# Mutations in a minibinder against 1,4-dihydroxy-2-naphthoyl-CoA hydrolase

Target, 1,4-dihydroxy-2-naphthoyl-CoA hydrolase from Bacillota: MIWMKFKLAGSEEGVVCVQVREVRWGDCDAAGIVYYARFFDWFTDGRIALLKQIGLPYQQFFHEQGVTVVAVEASCRYKKTLKPEEKYILRTTLSYLGRTRMIFDYLITKPGENPGKAAGGRTTHAYVDATGRPFDLKKKRPALWEKLLQHAGLPENK

Starting binder: LIILIRIRRSDDGSRTLVRVRAFDDDGSSSDLPPLNRSFSAADDLDDSLDRLVNRVIRRYYRS

Modelled complex:
Amino acid sequence: MIWMKFKLAGSEEGVVCVQVREVRWGDCDAAGIVYYARFFDWFTDGRIALLKQIGLPYQQFFHEQGVTVVAVEASCRYKKTLKPEEKYILRTTLSYLGRTRMIFDYLITKPGENPGKAAGGRTTHAYVDATGRPFDLKKKRPALWEKLLQHAGLPENK
Amino acid sequence: LIILIRIRRSDDGSRTLVRVRAFDDDGSSSDLPPLNRSFSAADDLDDSLDRLVNRVIRRYYRS
């Protein structure tokens, strides 16, 4: 099972953002465990934090430049339950940076006496314009594309 | 706690170079200095990162 596999074409550069977090009571359903859809909120938190920490805060770098980054696919595989007030570690990896797509991988683990993988996931995103149409970022916004590559420290994937 | 890890390969390809920075929950820099580590390219990167992350967590919380 590949939960956090990182490969870079032409270069072994990559970026990972790790967050140490705690399950809130409001994350849980009536069964007393984390509601399955809550993990996608956590994935969003991880993606935004990663982008911010590498100098690409979403508001300034994408939204104000007329680029919307939309999810086109999201998945999560669940392995262990999480309960209120349990600590967990969210690892977010920018695993693919392309002219029309970005892909993020996520790993959630439980630290402490009973450690282990609790969930793994992936989201795929497209760049869309104001009309909602996907476009090639390098072709339509070459300066933005170059900044994206520079801040991510990744070579272009085709 | 937020940990940012940047990974690159050495020029000769024999080493994986990792730079780690720790931040508070609000995204501001923590008191921990940046960490630089080097691993053999043959090492399992996932295992190496797990150990490094746990080390940073312990140092951040002093445990």

All structures and effects on binding were computed, and none has been tested experimentally.

## The binder's first strand

In round 1, mutating leucine 4 to threonine made the modelled interface deteriorate sharply relative to the starting design, the initial reference. Leucine had rested against the target's Gln53 and Ile54, whereas the shorter threonine only grazed Val16 and Gln53. The binder's Phe23 and Gly27 also lost their hold on target Gln53.

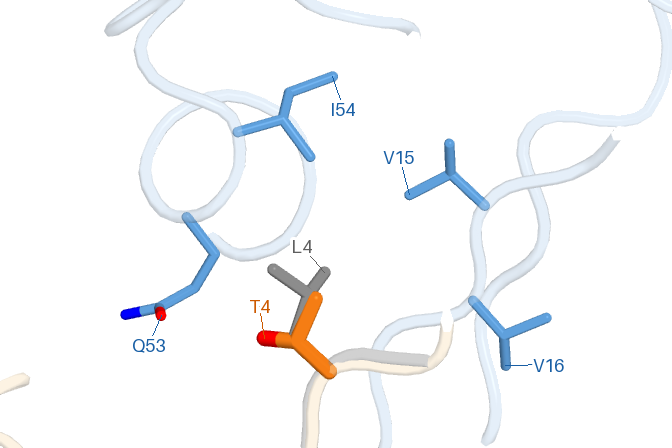
Leucine 4 (gray) to threonine (orange), with target Val15, Val16, Gln53 and Ile54 in blue. Dashes in these pictures mark polar contacts in a single prediction; the discussion ignores those that don't recur across predictions.

Round 2 changed leucine 4 to tyrosine, giving what was expected to be a weaker binder. The ring reached the target's Val15, Gln53 and Ile54, but binder Phe23 and Gly27 again lost contact with Gln53. Its bulk may have disturbed these neighbours.

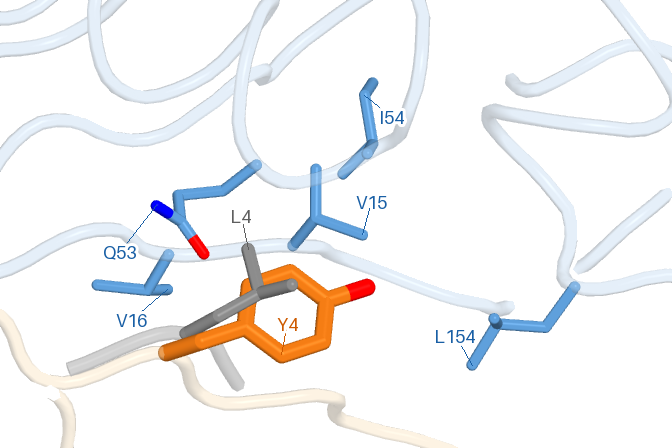
Leucine 4 to tyrosine, with target Val15, Gln53 and Ile54.

With isoleucine 7 changed to aspartate in round 3, the design was much less likely to bind, by the model. Aspartate kept the backbone pairing with target Gly14 and added a side-chain hydrogen bond to it. The cost of stripping water from a carboxylate probably outweighed that bond.

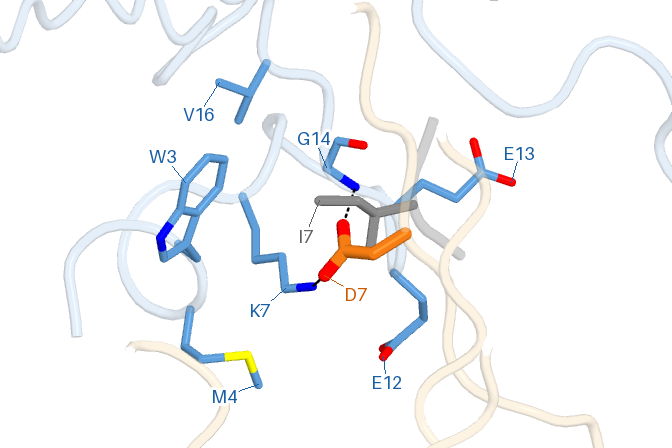
Isoleucine 7 to aspartate, with target Glu13, Gly14 and Val16.

Round 4 took leucine 4 to glutamine, and the modelled interface deteriorated greatly. Glutamine traded leucine's nonpolar contacts for a hydrogen bond to the backbone of target Gln53. Binder Arg9 gained a backbone pairing with target Glu12, but Gly27 lost its bond to Gln53, as with every replacement of Leu4.

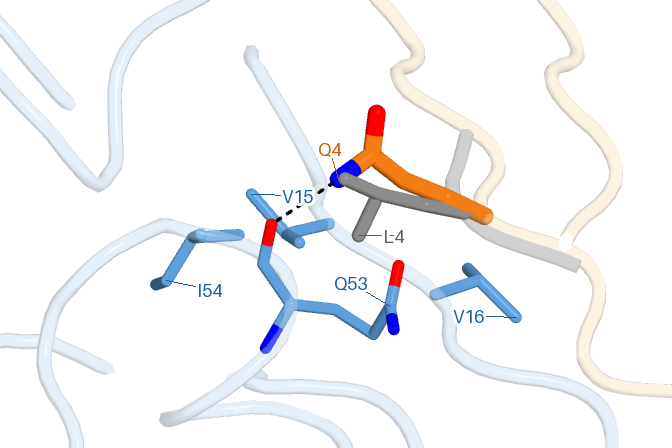
Leucine 4 to glutamine, with target Gln53 and Ile54.

Mutating isoleucine 5 to glutamate in round 5 was expected to give a far weaker binder. Backbone pairing with target Val16 survived, but side-chain contact with that valine vanished, suggesting that a charge suited this hydrophobic surface poorly.

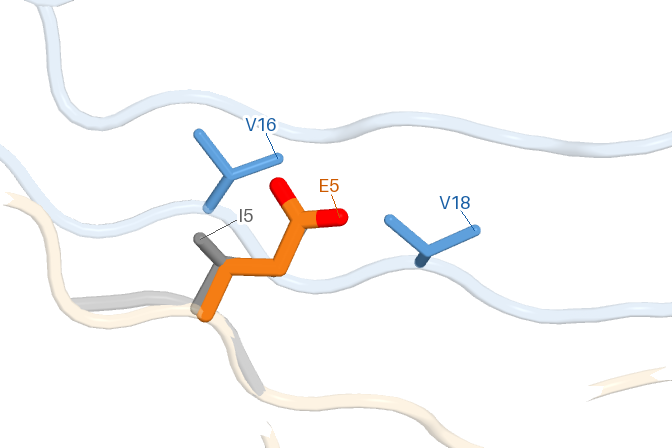
Isoleucine 5 to glutamate, with target Val16 and Val18.

In round 6, arginine 6 to histidine left the modelled interface about as good as the reference's. Arginine's hydrogen bond to the backbone of target His151 gave way to contact with Val15, so that bond appeared replaceable.

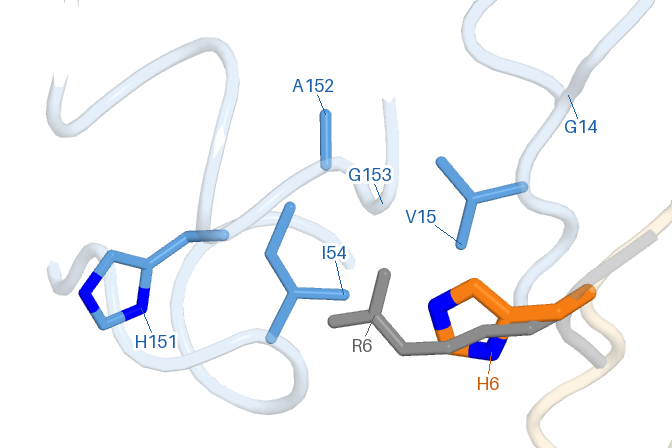
Arginine 6 to histidine, with target Val15 and His151.

Round 7 changed leucine 1 to methionine, and the modelled interface improved, making this design the reference. Both hydrophobic side chains lay against target Val20, although the methionine model lacked leucine's backbone pairing with it. The contacts did not explain the gain.

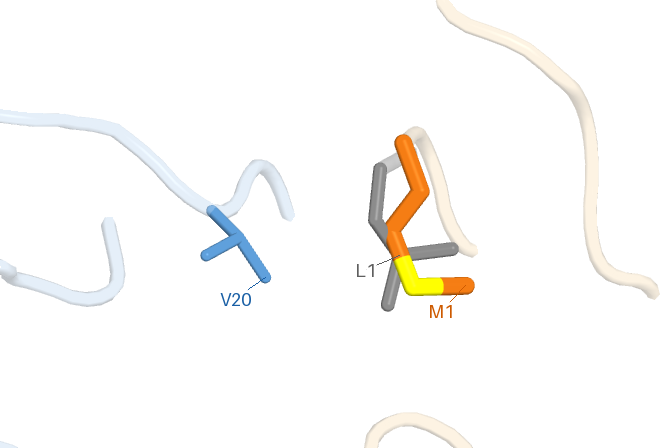
Leucine 1 to methionine, with target Val20.

After arginine 8 was changed to tyrosine in round 8, the design was about as likely to bind, by the model, and the mutation was not kept. Contact moved from the target's Glu13 to its Leu154, apparently an even exchange.

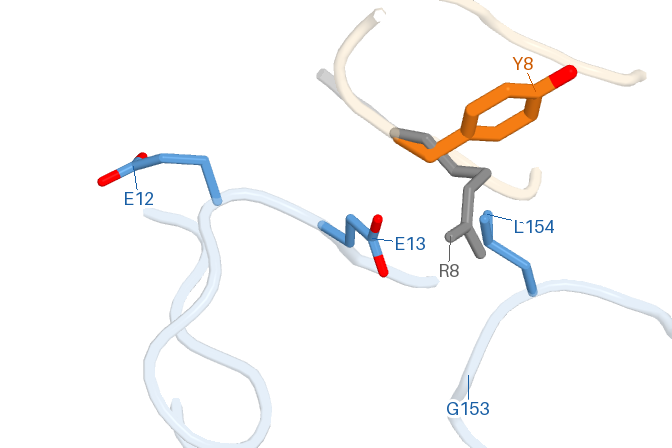
Arginine 8 to tyrosine, with target Glu13 and Leu154.

Round 9, isoleucine 7 to proline, made little difference to the modelled interface, so isoleucine stayed. In this reference it touched the target's Phe6, Leu8 and Gly14; proline touched Gly14 and Val16 and preserved the backbone bond to Gly14. Taken with the aspartate result, this suggested that nonpolar character mattered more than exact shape.

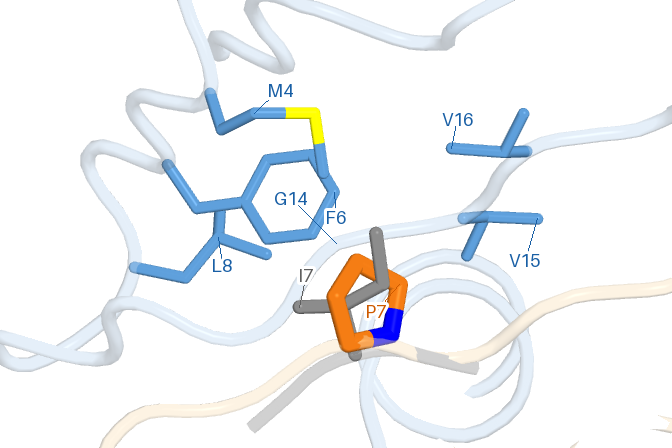
Isoleucine 7 to proline, with target Phe6, Leu8, Gly14 and Val16.

## The binder's loop at position 27

Changing glycine 27 to glutamine in round 10 produced an expected weaker binder. Glutamine retained glycine's backbone hydrogen bond to target Gln53, bonded to it through the side chain too, and touched Ala49 and Lys52. Elsewhere contacts shifted, and binder Asp46 lost a salt bridge to target Arg91. The loop may have needed glycine's small size or backbone freedom.

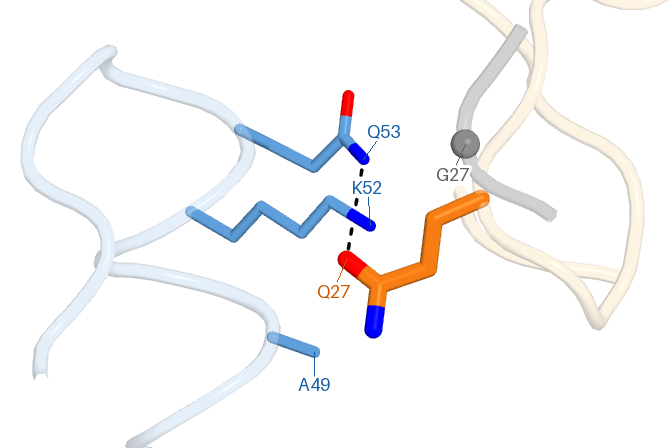
Glycine 27 to glutamine, with target Ala49, Lys52 and Gln53.

In round 11, glycine 27 to glutamate left the design far less likely to bind, by the model. A salt bridge formed with target Lys52, but the backbone bond to Gln53 disappeared. The new charge pair apparently could not make up for glycine's fit.

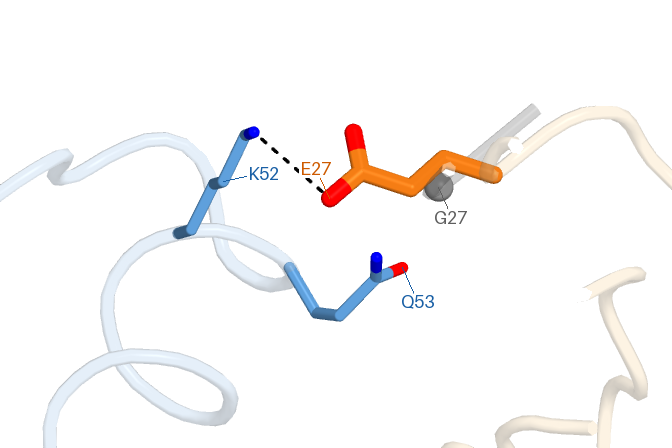
Glycine 27 to glutamate, with target Lys52 and Gln53.

## The binder's helix

Round 12 mutated valine 53 to threonine, with no clear change in the modelled interface, and valine was retained. Valine had leaned on target Val18, which the similarly shaped but more polar threonine merely brushed. That contact seemed to contribute little.

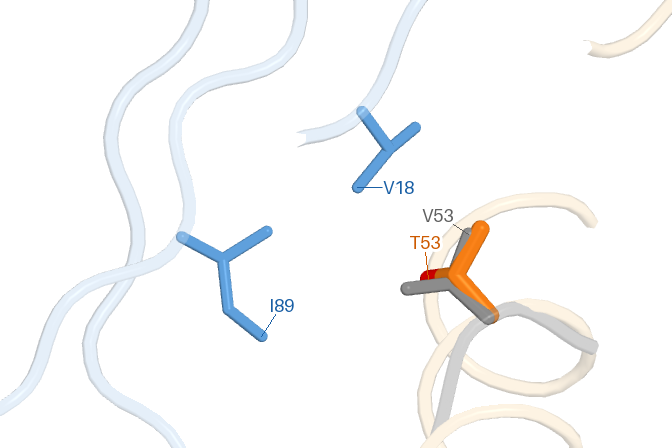
Valine 53 to threonine, with target Val18 and Ile89.

Aspartate 50 to threonine, in round 13, was expected to give a stronger binder, which became the reference and carried Met1 forward. Aspartate had formed a salt bridge with target Arg91; threonine instead lay against Lys5 and hydrogen-bonded to the backbone of Phe6. Binder Asp46 also lost its bridge to Arg91, while binder Ile5 reached target Phe6 and binder Asp26 made a backbone bond to target Lys52. A small, neutral hydroxyl side chain may have helped the target's N-terminal segment settle against the helix, though the rearrangement was too broad to credit any single contact.

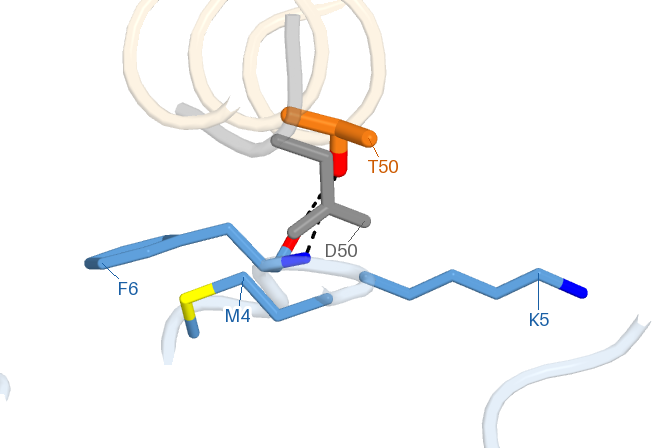
Aspartate 50 to threonine, with the old binder laid onto the new pose beside target Met4, Lys5 and Phe6.

## The binder's first and second strands

In round 14, phenylalanine 23 to tyrosine left the design roughly as likely to bind, by the model, and was not adopted. Either ring on this second strand rested against target Gln53, so the added hydroxyl seemed to offer nothing.

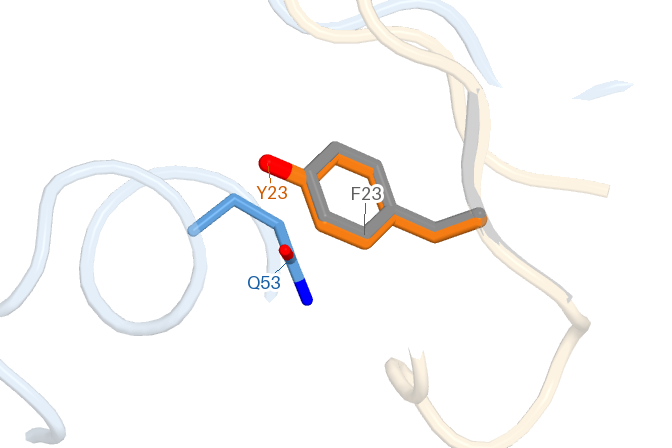
Phenylalanine 23 to tyrosine, with target Gln53.

Round 15 returned methionine 1 to leucine, and the modelled interface held about level, so methionine remained. Here both residues touched target Val20 and paired with its backbone. Methionine's earlier advantage was therefore not evident once Thr50 was present.

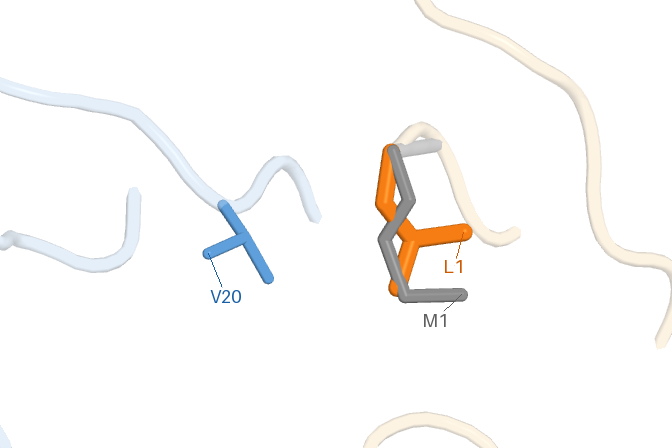
Methionine 1 to leucine, with target Val20.

Mutating arginine 9 to leucine in round 16 made the modelled interface deteriorate severely. Arginine, on the first strand, had only skimmed the target's Glu12 and Glu13, while leucine touched Glu13 and made a backbone hydrogen bond to it. These contacts did not account for the loss, but a positive charge may have suited the acidic loop even at a distance.

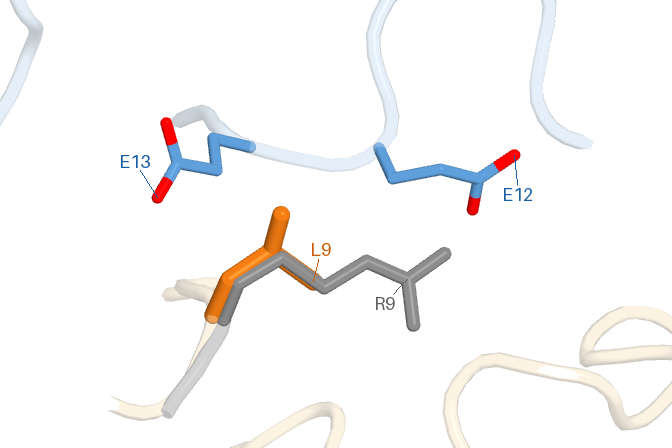
Arginine 9 to leucine, with target Glu12 and Glu13.

## The complex and the target's preferences

The best design came from round 13 and combined leucine 1 to methionine with aspartate 50 to threonine. Its interface was confidently predicted, and it was expected to be a much stronger binder than the starting design.

Final binder: MIILIRIRRSDDGSRTLVRVRAFDDDGSSSDLPPLNRSFSAADDLDDSLTRLVNRVIRRYYRS

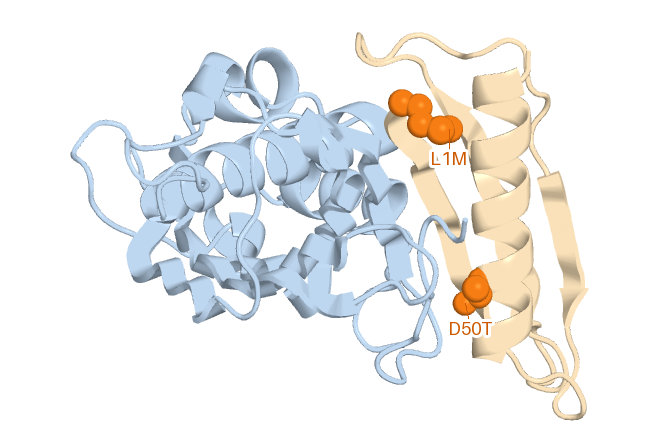
The final complex, with the target pale blue, the binder pale orange and the mutated side chains as orange spheres.

The predictions favored a strand whose positions 1, 3, 5 and 7 paired backbones with target Val20, Val18, Val16 and Gly14. Side chains there were best kept nonpolar: methionine or leucine at 1, isoleucine at 5, and isoleucine or proline at 7, with position 3 untested. Around target Gln53 and Ile54, the models preferred binder Leu4 and Gly27 and accepted either aromatic ring tried at 23. On the helix they favored neutral Thr50 facing the target's N-terminal segment, which the binder's Leu49, Val53, Ile57 and Tyr61 also covered. Binder positions 6, 8 and 53 each tolerated the substitution tried.

The predictions argued against acidic residues at binder positions 5, 7 and 27, glutamine at 27, polar or bulkier replacements for Leu4, and exchanging Arg9 for leucine. A new hydrogen bond or salt bridge did not by itself signal a better modelled interface.